A histidine on one strand marks the binding site of this target, a bacterial multi-ubiquitin domain-containing protein. The binder is an antibody Fv. All structures and binding outcomes here are computed, not measured.

Target: MTIEVDRASAGAPYLAAGQQREIHFRVDGEPCETEHRELTPNQIIKEFGRKDPATHYLVQIEEGHERVSYKDKGNDPIELHDGDSFQVISTGPMPVS

Starting Fv: VH: EVKLQESGGGLVQPGGSMKLSCVASGFTFSSYGMSWVRQSPEKGLEWVAEILSKKKNYATHYAESVKGKFIISRDDSKSRLYLQMNSLRAEDTGIYYCVLDGEGTGLYGYWGQGTSVTVSS VL: DIQLTQSPAFMAASPGEKVTITCSVSSSIELAGLHWYQQKSETSPKPWIYGASNLISGVPVRFSGSGSGTSYSLTISSMEAEDAATYYCQQDESYPLTFGGGTKLEIK

Predicted starting complex, target first:
């Protein structure tokens, strides 16, 4: 017996919610996801890198060894795309060995 | 699982030519830039050449020491990377590795086992 | 071209000793473009540290990386026998990509 689901019900949760798309990206090699199409570098550093934006900046890594530095641009929103890759970099002296 | 396997190395006389091949599997080859790195006792690790993906119009870059005599190329339909080496000299002797970033970090995360090239009379 | 000079070229350390290997870069680079590899005899180099300080998955936590500008280092807080290897730094900020000459680390 086939069970059919009535999707036309008024006020019901949208059952096709799987149509909303999360953006999948990486921070320091760790997989991350967000529903936001834009975030600031400082939001990415804090929420996904779990680092202090006051002492860190964000770099985006692209093919061909190209890098986009967001140093001093921490509050400027950037558009996120699937497959984006970022690194969180300290602005101060690294701890000495 | 990413796998890179080089072949085509061997012994060649100075002035000779040789073509190296690398078979890639376990990832979407056409989406990634690929590189050759070589290693010798005298010079250590040395980046040789890079060819980017179709998205970057297959742009190429060469170390100065091989510019004009080596040609990097790729065949995305076969998941193969190539290095045509011409006008070989003794200083081109070494182990040649097929390498890939793979994780978007800029670091070569994946290396083949290498193929040995010896330029000697 | 950006030259990388590693120091020392050779080093031996006893189990438990702290080890520091340095990589001097001929002109200032962003630390995101500074990487380290480990190579053991008869094998390909292994990715070890990227972006100066980020450990590759599976690298023991006794390893760390630091530095900025023209001076970078790899540190082993407590030497173990399995850490005996050659370590290479590499920059990828500008073409041509360049590697350091290597530091061969042996266990006493």

Numbering runs sequentially along each chain. Edits are always to the antibody, and residues without a chain label are the target's. Each step is compared with the parent sequence, the best design so far.

Step 1 combines heavy-chain Asp101Tyr and Glu103Tyr in CDR-H3, where the aspartate has no stable contact and the glutamate forms a salt bridge with Arg26. Predicted binding is essentially unchanged, and neither edit is kept. In a shifted pose, the tyrosine at 101 lies against Ile61 and His65 and the other against Arg26, so added packing may offset the lost charge pair.

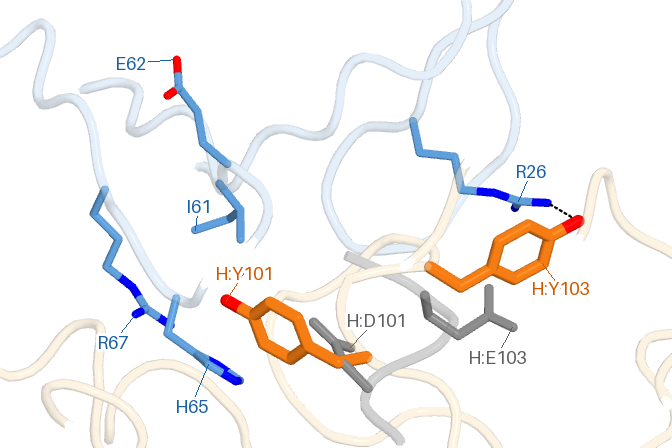
Heavy-chain Asp101Tyr and Glu103Tyr with target Arg26, Ile61 and His65, showing old side chains in gray, new ones in orange and target residues in blue. Throughout, dashed lines are the polar contacts of just the one model drawn; the discussion ignores those that don't recur across predictions.

Step 2 makes heavy-chain Asp101Tyr, Glu103Asp and Tyr108Trp, the last replacing a ring that rests on His65. The set is predicted to improve binding and becomes the parent sequence. The new tyrosine covers Ile61 and His65, the aspartate forms a backbone hydrogen bond with Arg26, and the tryptophan meets His65. More aromatic surface around the histidine plausibly helps, though no edit is isolated.

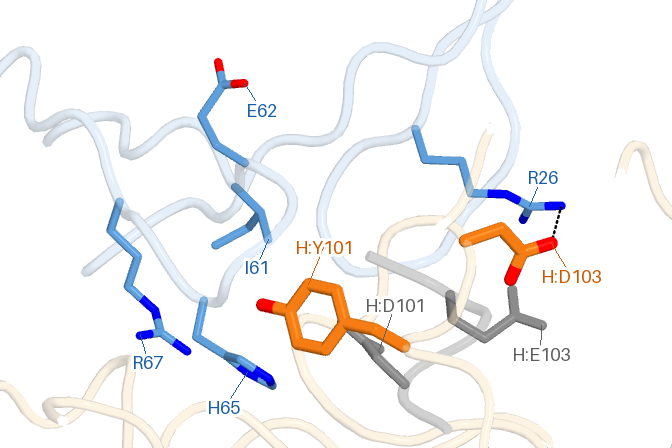
Heavy-chain Glu103Asp and Asp101Tyr with target Arg26, Ile61 and His65.

Step 3 introduces heavy-chain Glu50Asp with light-chain Gly33His and Leu97Ser. The glutamate hydrogen-bonds to His65, the leucine lies against it, and the glycine grazes Arg67. This variant comes out behind in the prediction. The pose moves and the new histidine hydrogen-bonds to Arg67, but both shortened side chains largely lose His65, which probably costs more.

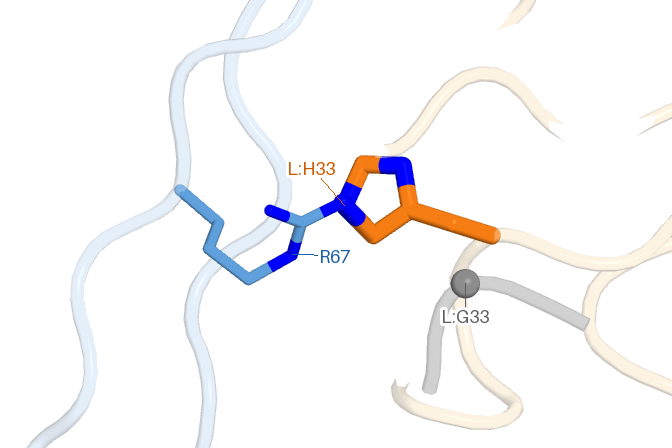
Light-chain Gly33His with target Arg67.

Step 4 tries heavy-chain Asp103Arg and Trp108Phe, at residues contacting Arg26 and His65 respectively. The pair is expected to hurt. In an altered pose, the arginine loses the Arg26 bond and the phenylalanine only brushes His65. Like-charge repulsion and a smaller ring could both contribute.

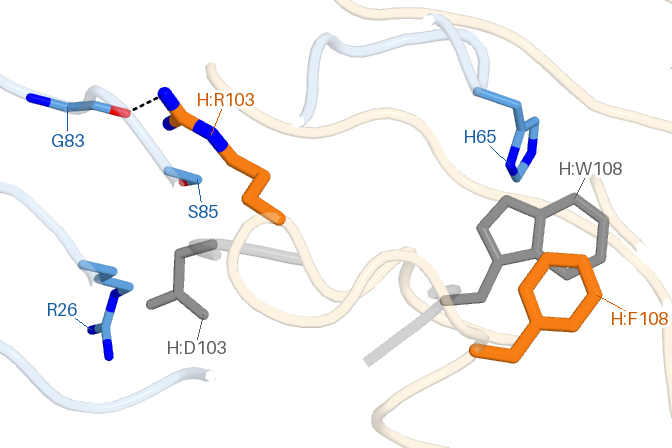
Heavy-chain Asp103Arg and Trp108Phe with target Arg26, His65 and Ser85.

Step 5 joins heavy-chain Gly104Pro to light-chain Leu31Asp, Asp92Asn and Tyr95Phe. The glycine skims Ser85 and the leucine Ile89, while the aspartate bonds to His65 and Arg67 and the tyrosine to the Gly64 backbone. The edits are predicted to impair binding. The asparagine and phenylalanine keep only packing, on Arg67 and His65 respectively, so lost hydrogen bonds and the lost Arg67 salt bridge are likely causes.

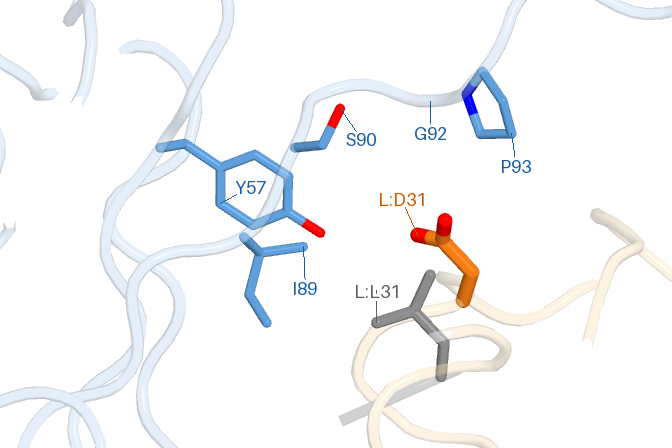
Light-chain Leu31Asp with target Tyr57, Ile89 and Ser90.

Step 6 makes heavy-chain Tyr32Arg, Glu50Gly and Leu52Phe, plus light-chain Gly33Ile. The old residues respectively graze Glu63, bond to His65, cover Glu63 and Gly64, and graze Arg67. Predicted binding falls sharply, with no reliable pose to explain why. Removing the glutamate's hydrogen bond is one candidate.

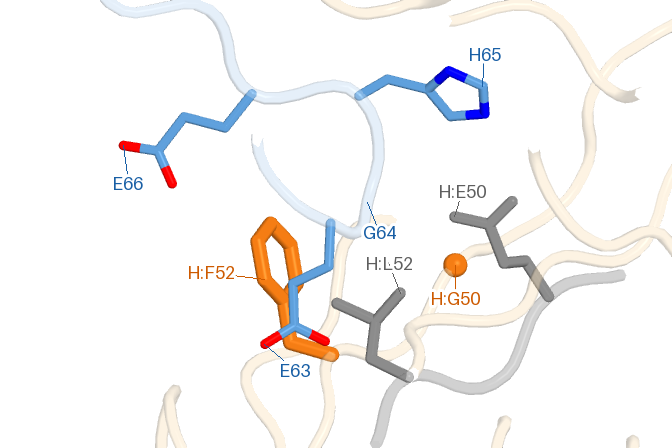
Heavy-chain Leu52Phe and Glu50Gly with target Glu63, Gly64 and His65.

Step 7 combines heavy-chain Gly106Ser with light-chain Gly51Leu, Asn54Tyr and Asp92Asn. Both glycines sit near Gln87, the asparagine near Asp28, and the aspartate holds His65 and Arg67. The variant comes out far behind in the prediction, and its placement is uncertain. Neutralizing the aspartate is again a suspect, as is crowding where the glycines were.

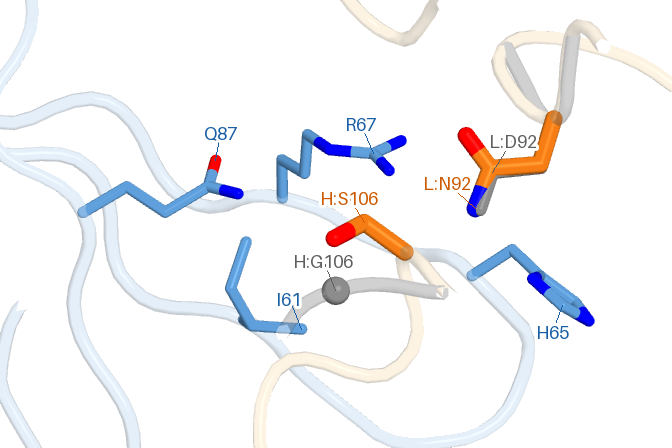
Light-chain Asp92Asn and heavy-chain Gly106Ser, overlaid on the parent pose, with target His65, Arg67 and Gln87.

Step 8 pairs heavy-chain Asp103Tyr, at the Arg26 contact, with light-chain Glu93Asp, on the fringe of Arg67. The prediction hardly moves, and the parent sequence stays. The tyrosine packs and hydrogen-bonds with Arg26, apparently an even trade, while the aspartate has no lasting contact.

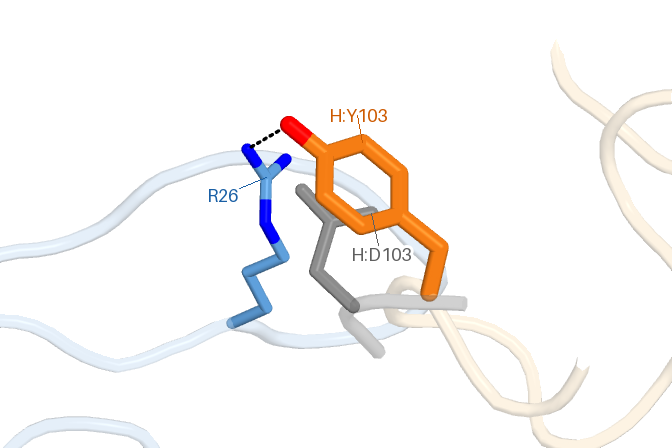
Heavy-chain Asp103Tyr with target Arg26.

Step 9 tests heavy-chain Tyr32Arg, beside Glu63, with light-chain Ala32Pro and Tyr50Leu. The alanine has a backbone bond with Arg67, and the light-chain tyrosine engages Asp28, Gly29 and Gln87. The set is predicted to be roughly neutral and is not kept. As the pose shifts, the leucine retains only Gln87 and the proline nestles against Val59, Ile61, Gln87 and Ile89, perhaps compensating for the lost hydrogen bonds.

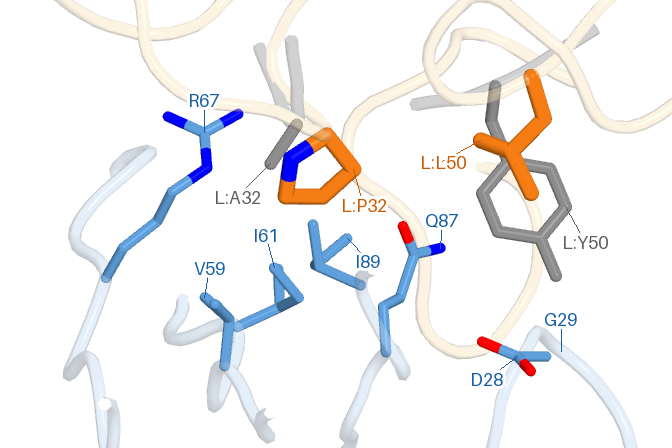
Light-chain Ala32Pro and Tyr50Leu with target Asp28, Val59, Gln87 and Ile89.

Step 10 makes heavy-chain Leu52Arg, Tyr101Arg and Asp103Gly, plus light-chain Ala32Gln. The old residues contact Glu63, His65, Arg26 and Arg67 respectively. These edits are predicted to diminish binding greatly. No dependable pose emerges, although long charged side chains may be poor substitutes for the leucine and tyrosine packing.

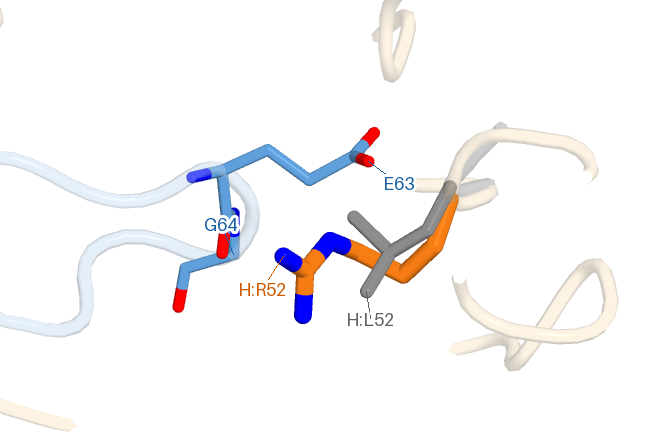
Heavy-chain Leu52Arg, overlaid on the parent pose, with target Glu63 and Gly64.

Step 11 combines heavy-chain Gly33Leu and Asp103Tyr with light-chain Leu31Asp and Glu93Asp. The heavy-chain residues have backbone bonds with Glu63 and Arg26, and the light-chain ones graze Ile89 and Arg67. The combination is predicted to boost binding and becomes the parent sequence. In a shifted pose, the new leucine keeps the Glu63 bond and adds packing, the tyrosine moves onto Ile61, and light-chain Glu30 engages Tyr57. Both new aspartates remain peripheral. Since the edits shared with step 8 were neutral there, the leucine is a plausible but unproven contributor.

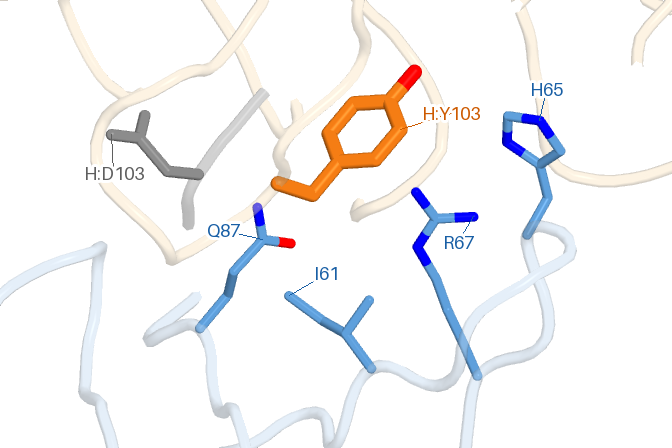
Heavy-chain Asp103Tyr, with the old binder overlaid on the new pose, near target Ile61 and His65.

Step 12 makes light-chain Tyr50Val and Ile56Glu. The framework tyrosine bonds to Asp28 and rests on Gln87, whereas the isoleucine has no stable contact. The pair comes out ahead in the prediction and is carried forward. Neither new side chain does much directly, but the pose adjusts: heavy-chain Lys56 forms a salt bridge with Glu62, and heavy-chain Gly104 and Thr105 make backbone bonds with Ser85 and Arg26. Removing the ring may let the antibody settle differently.

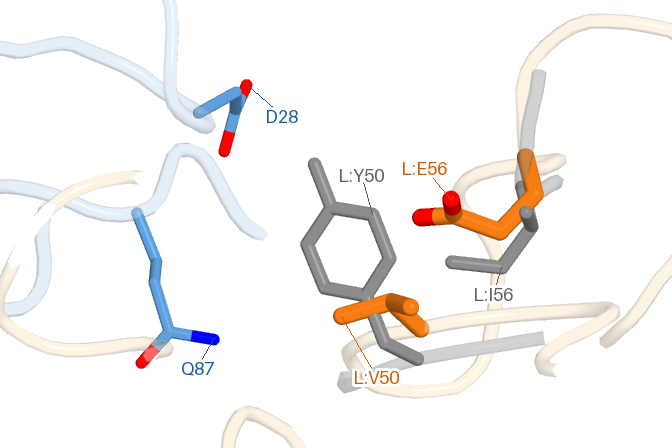
Light-chain Tyr50Val and Ile56Glu with target Asp28 and Gln87.

Step 13 tries heavy-chain Gly104Trp, at the Ser85 bond, and light-chain Ala32Arg, where the alanine fits against Val59 and Ile89 and bonds through backbone to Arg67 and Gln87. The pair is expected to hurt badly. No trustworthy pose results, possibly because neither site has room for so large a residue.

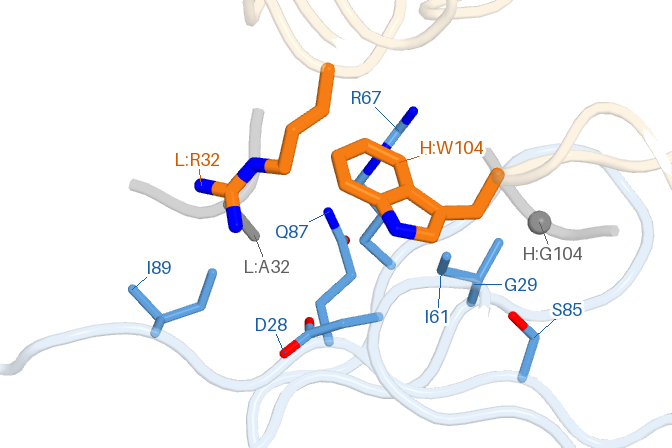
Heavy-chain Gly104Trp and light-chain Ala32Arg with target Arg67, Ser85 and Ile89.

Step 14 repeats heavy-chain Gly104Trp with light-chain Gly51Met, near Ile89, and Asp92Thr, at the link to His65 and Arg67. The set is predicted to impair binding severely. In a displaced pose, the tryptophan trades Ser85 for packing on Ile61 and Glu63, and the threonine merely rests on His65. The lost polar bonds probably outweigh the new packing.

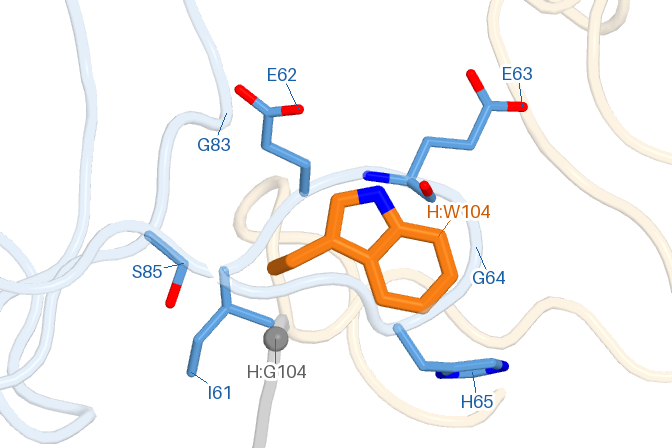
Heavy-chain Gly104Trp with target Ile61, Glu63 and Ser85.

Step 15 makes heavy-chain Leu52Arg and Gly106Trp with light-chain Glu30Asp and Asp93Glu. The leucine covers Glu63 and Gly64, the glutamate holds Tyr57, and the others skim Arg26 and Arg67 respectively. The variant lands far behind in the prediction. The arginine pairs with Glu66 and the tryptophan reaches Ile61 and Gln87, but the pose moves and the bonds gained in step 12 vanish. The new aspartate also leaves Tyr57 and approaches Glu4, a likely repulsion.

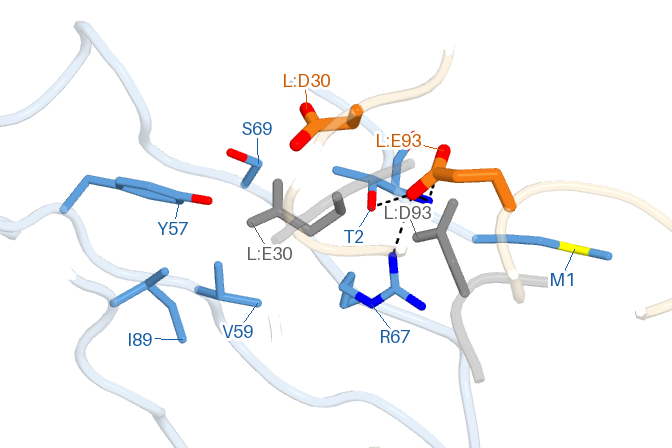
Light-chain Glu30Asp and Asp93Glu with target Thr2, Tyr57 and Arg67.

Step 16 introduces heavy-chain Leu52Ser and Ser53His, both at Glu63 contacts, with light-chain Ala32Leu, by Val59 and Ile89, and Leu97His, by His65. Predicted binding drops steeply. With no reliable pose, the cause cannot be assigned among these interface positions.

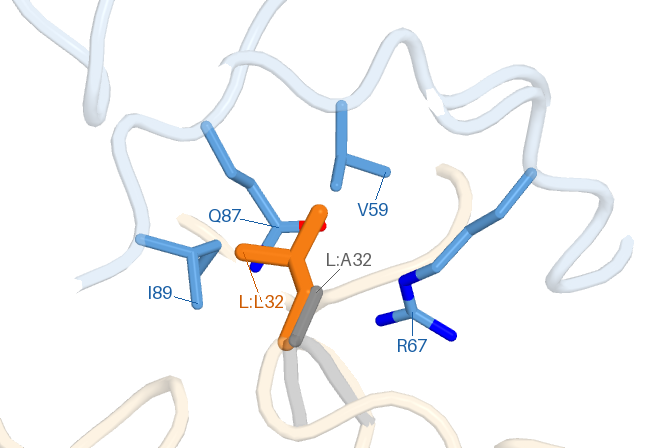
Light-chain Ala32Leu, overlaid on the parent pose, with target Val59, Arg67 and Ile89.

The best design is that of step 12, which has a confidently modelled interface and is predicted to bind far better than the start. It carries heavy-chain Gly33Leu, Asp101Tyr, Glu103Tyr and Tyr108Trp, and light-chain Leu31Asp, Tyr50Val, Ile56Glu and Glu93Asp.

Final Fv: VH: EVKLQESGGGLVQPGGSMKLSCVASGFTFSSYLMSWVRQSPEKGLEWVAEILSKKKNYATHYAESVKGKFIISRDDSKSRLYLQMNSLRAEDTGIYYCVLYGYGTGLWGYWGQGTSVTVSS VL: DIQLTQSPAFMAASPGEKVTITCSVSSSIEDAGLHWYQQKSETSPKPWIVGASNLESGVPVRFSGSGSGTSYSLTISSMEAEDAATYYCQQDDSYPLTFGGGTKLEIK

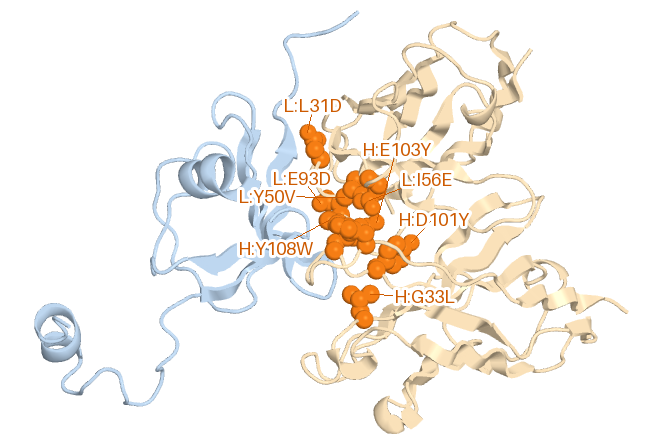
The final complex, with the target pale blue, the binder pale orange and side chains differing from the start as orange spheres.

The predictions favor enclosing His65 with rings and nonpolar side chains (heavy-chain Tyr101, light-chain Tyr95 and Leu97) alongside acidic hydrogen-bond partners (heavy-chain Glu50 and light-chain Asp92, which also pairs with Arg67). They favor heavy-chain Leu33, Leu52 and Ser53 around Glu63, heavy-chain Lys56 opposite Glu62, heavy-chain Tyr103 on Ile61, and light-chain Glu30 on Tyr57. Compact residues appear to suit the close approaches: glycine at heavy-chain 104 and 106, and alanine or perhaps proline at light-chain 32, facing Val59 and Ile89. Because edits came in groups, single-position preferences remain inferences, but the predictions argue against bulk at those close approaches, replacing heavy-chain Leu52, and shortening or neutralizing the acids that hold His65 and Arg67.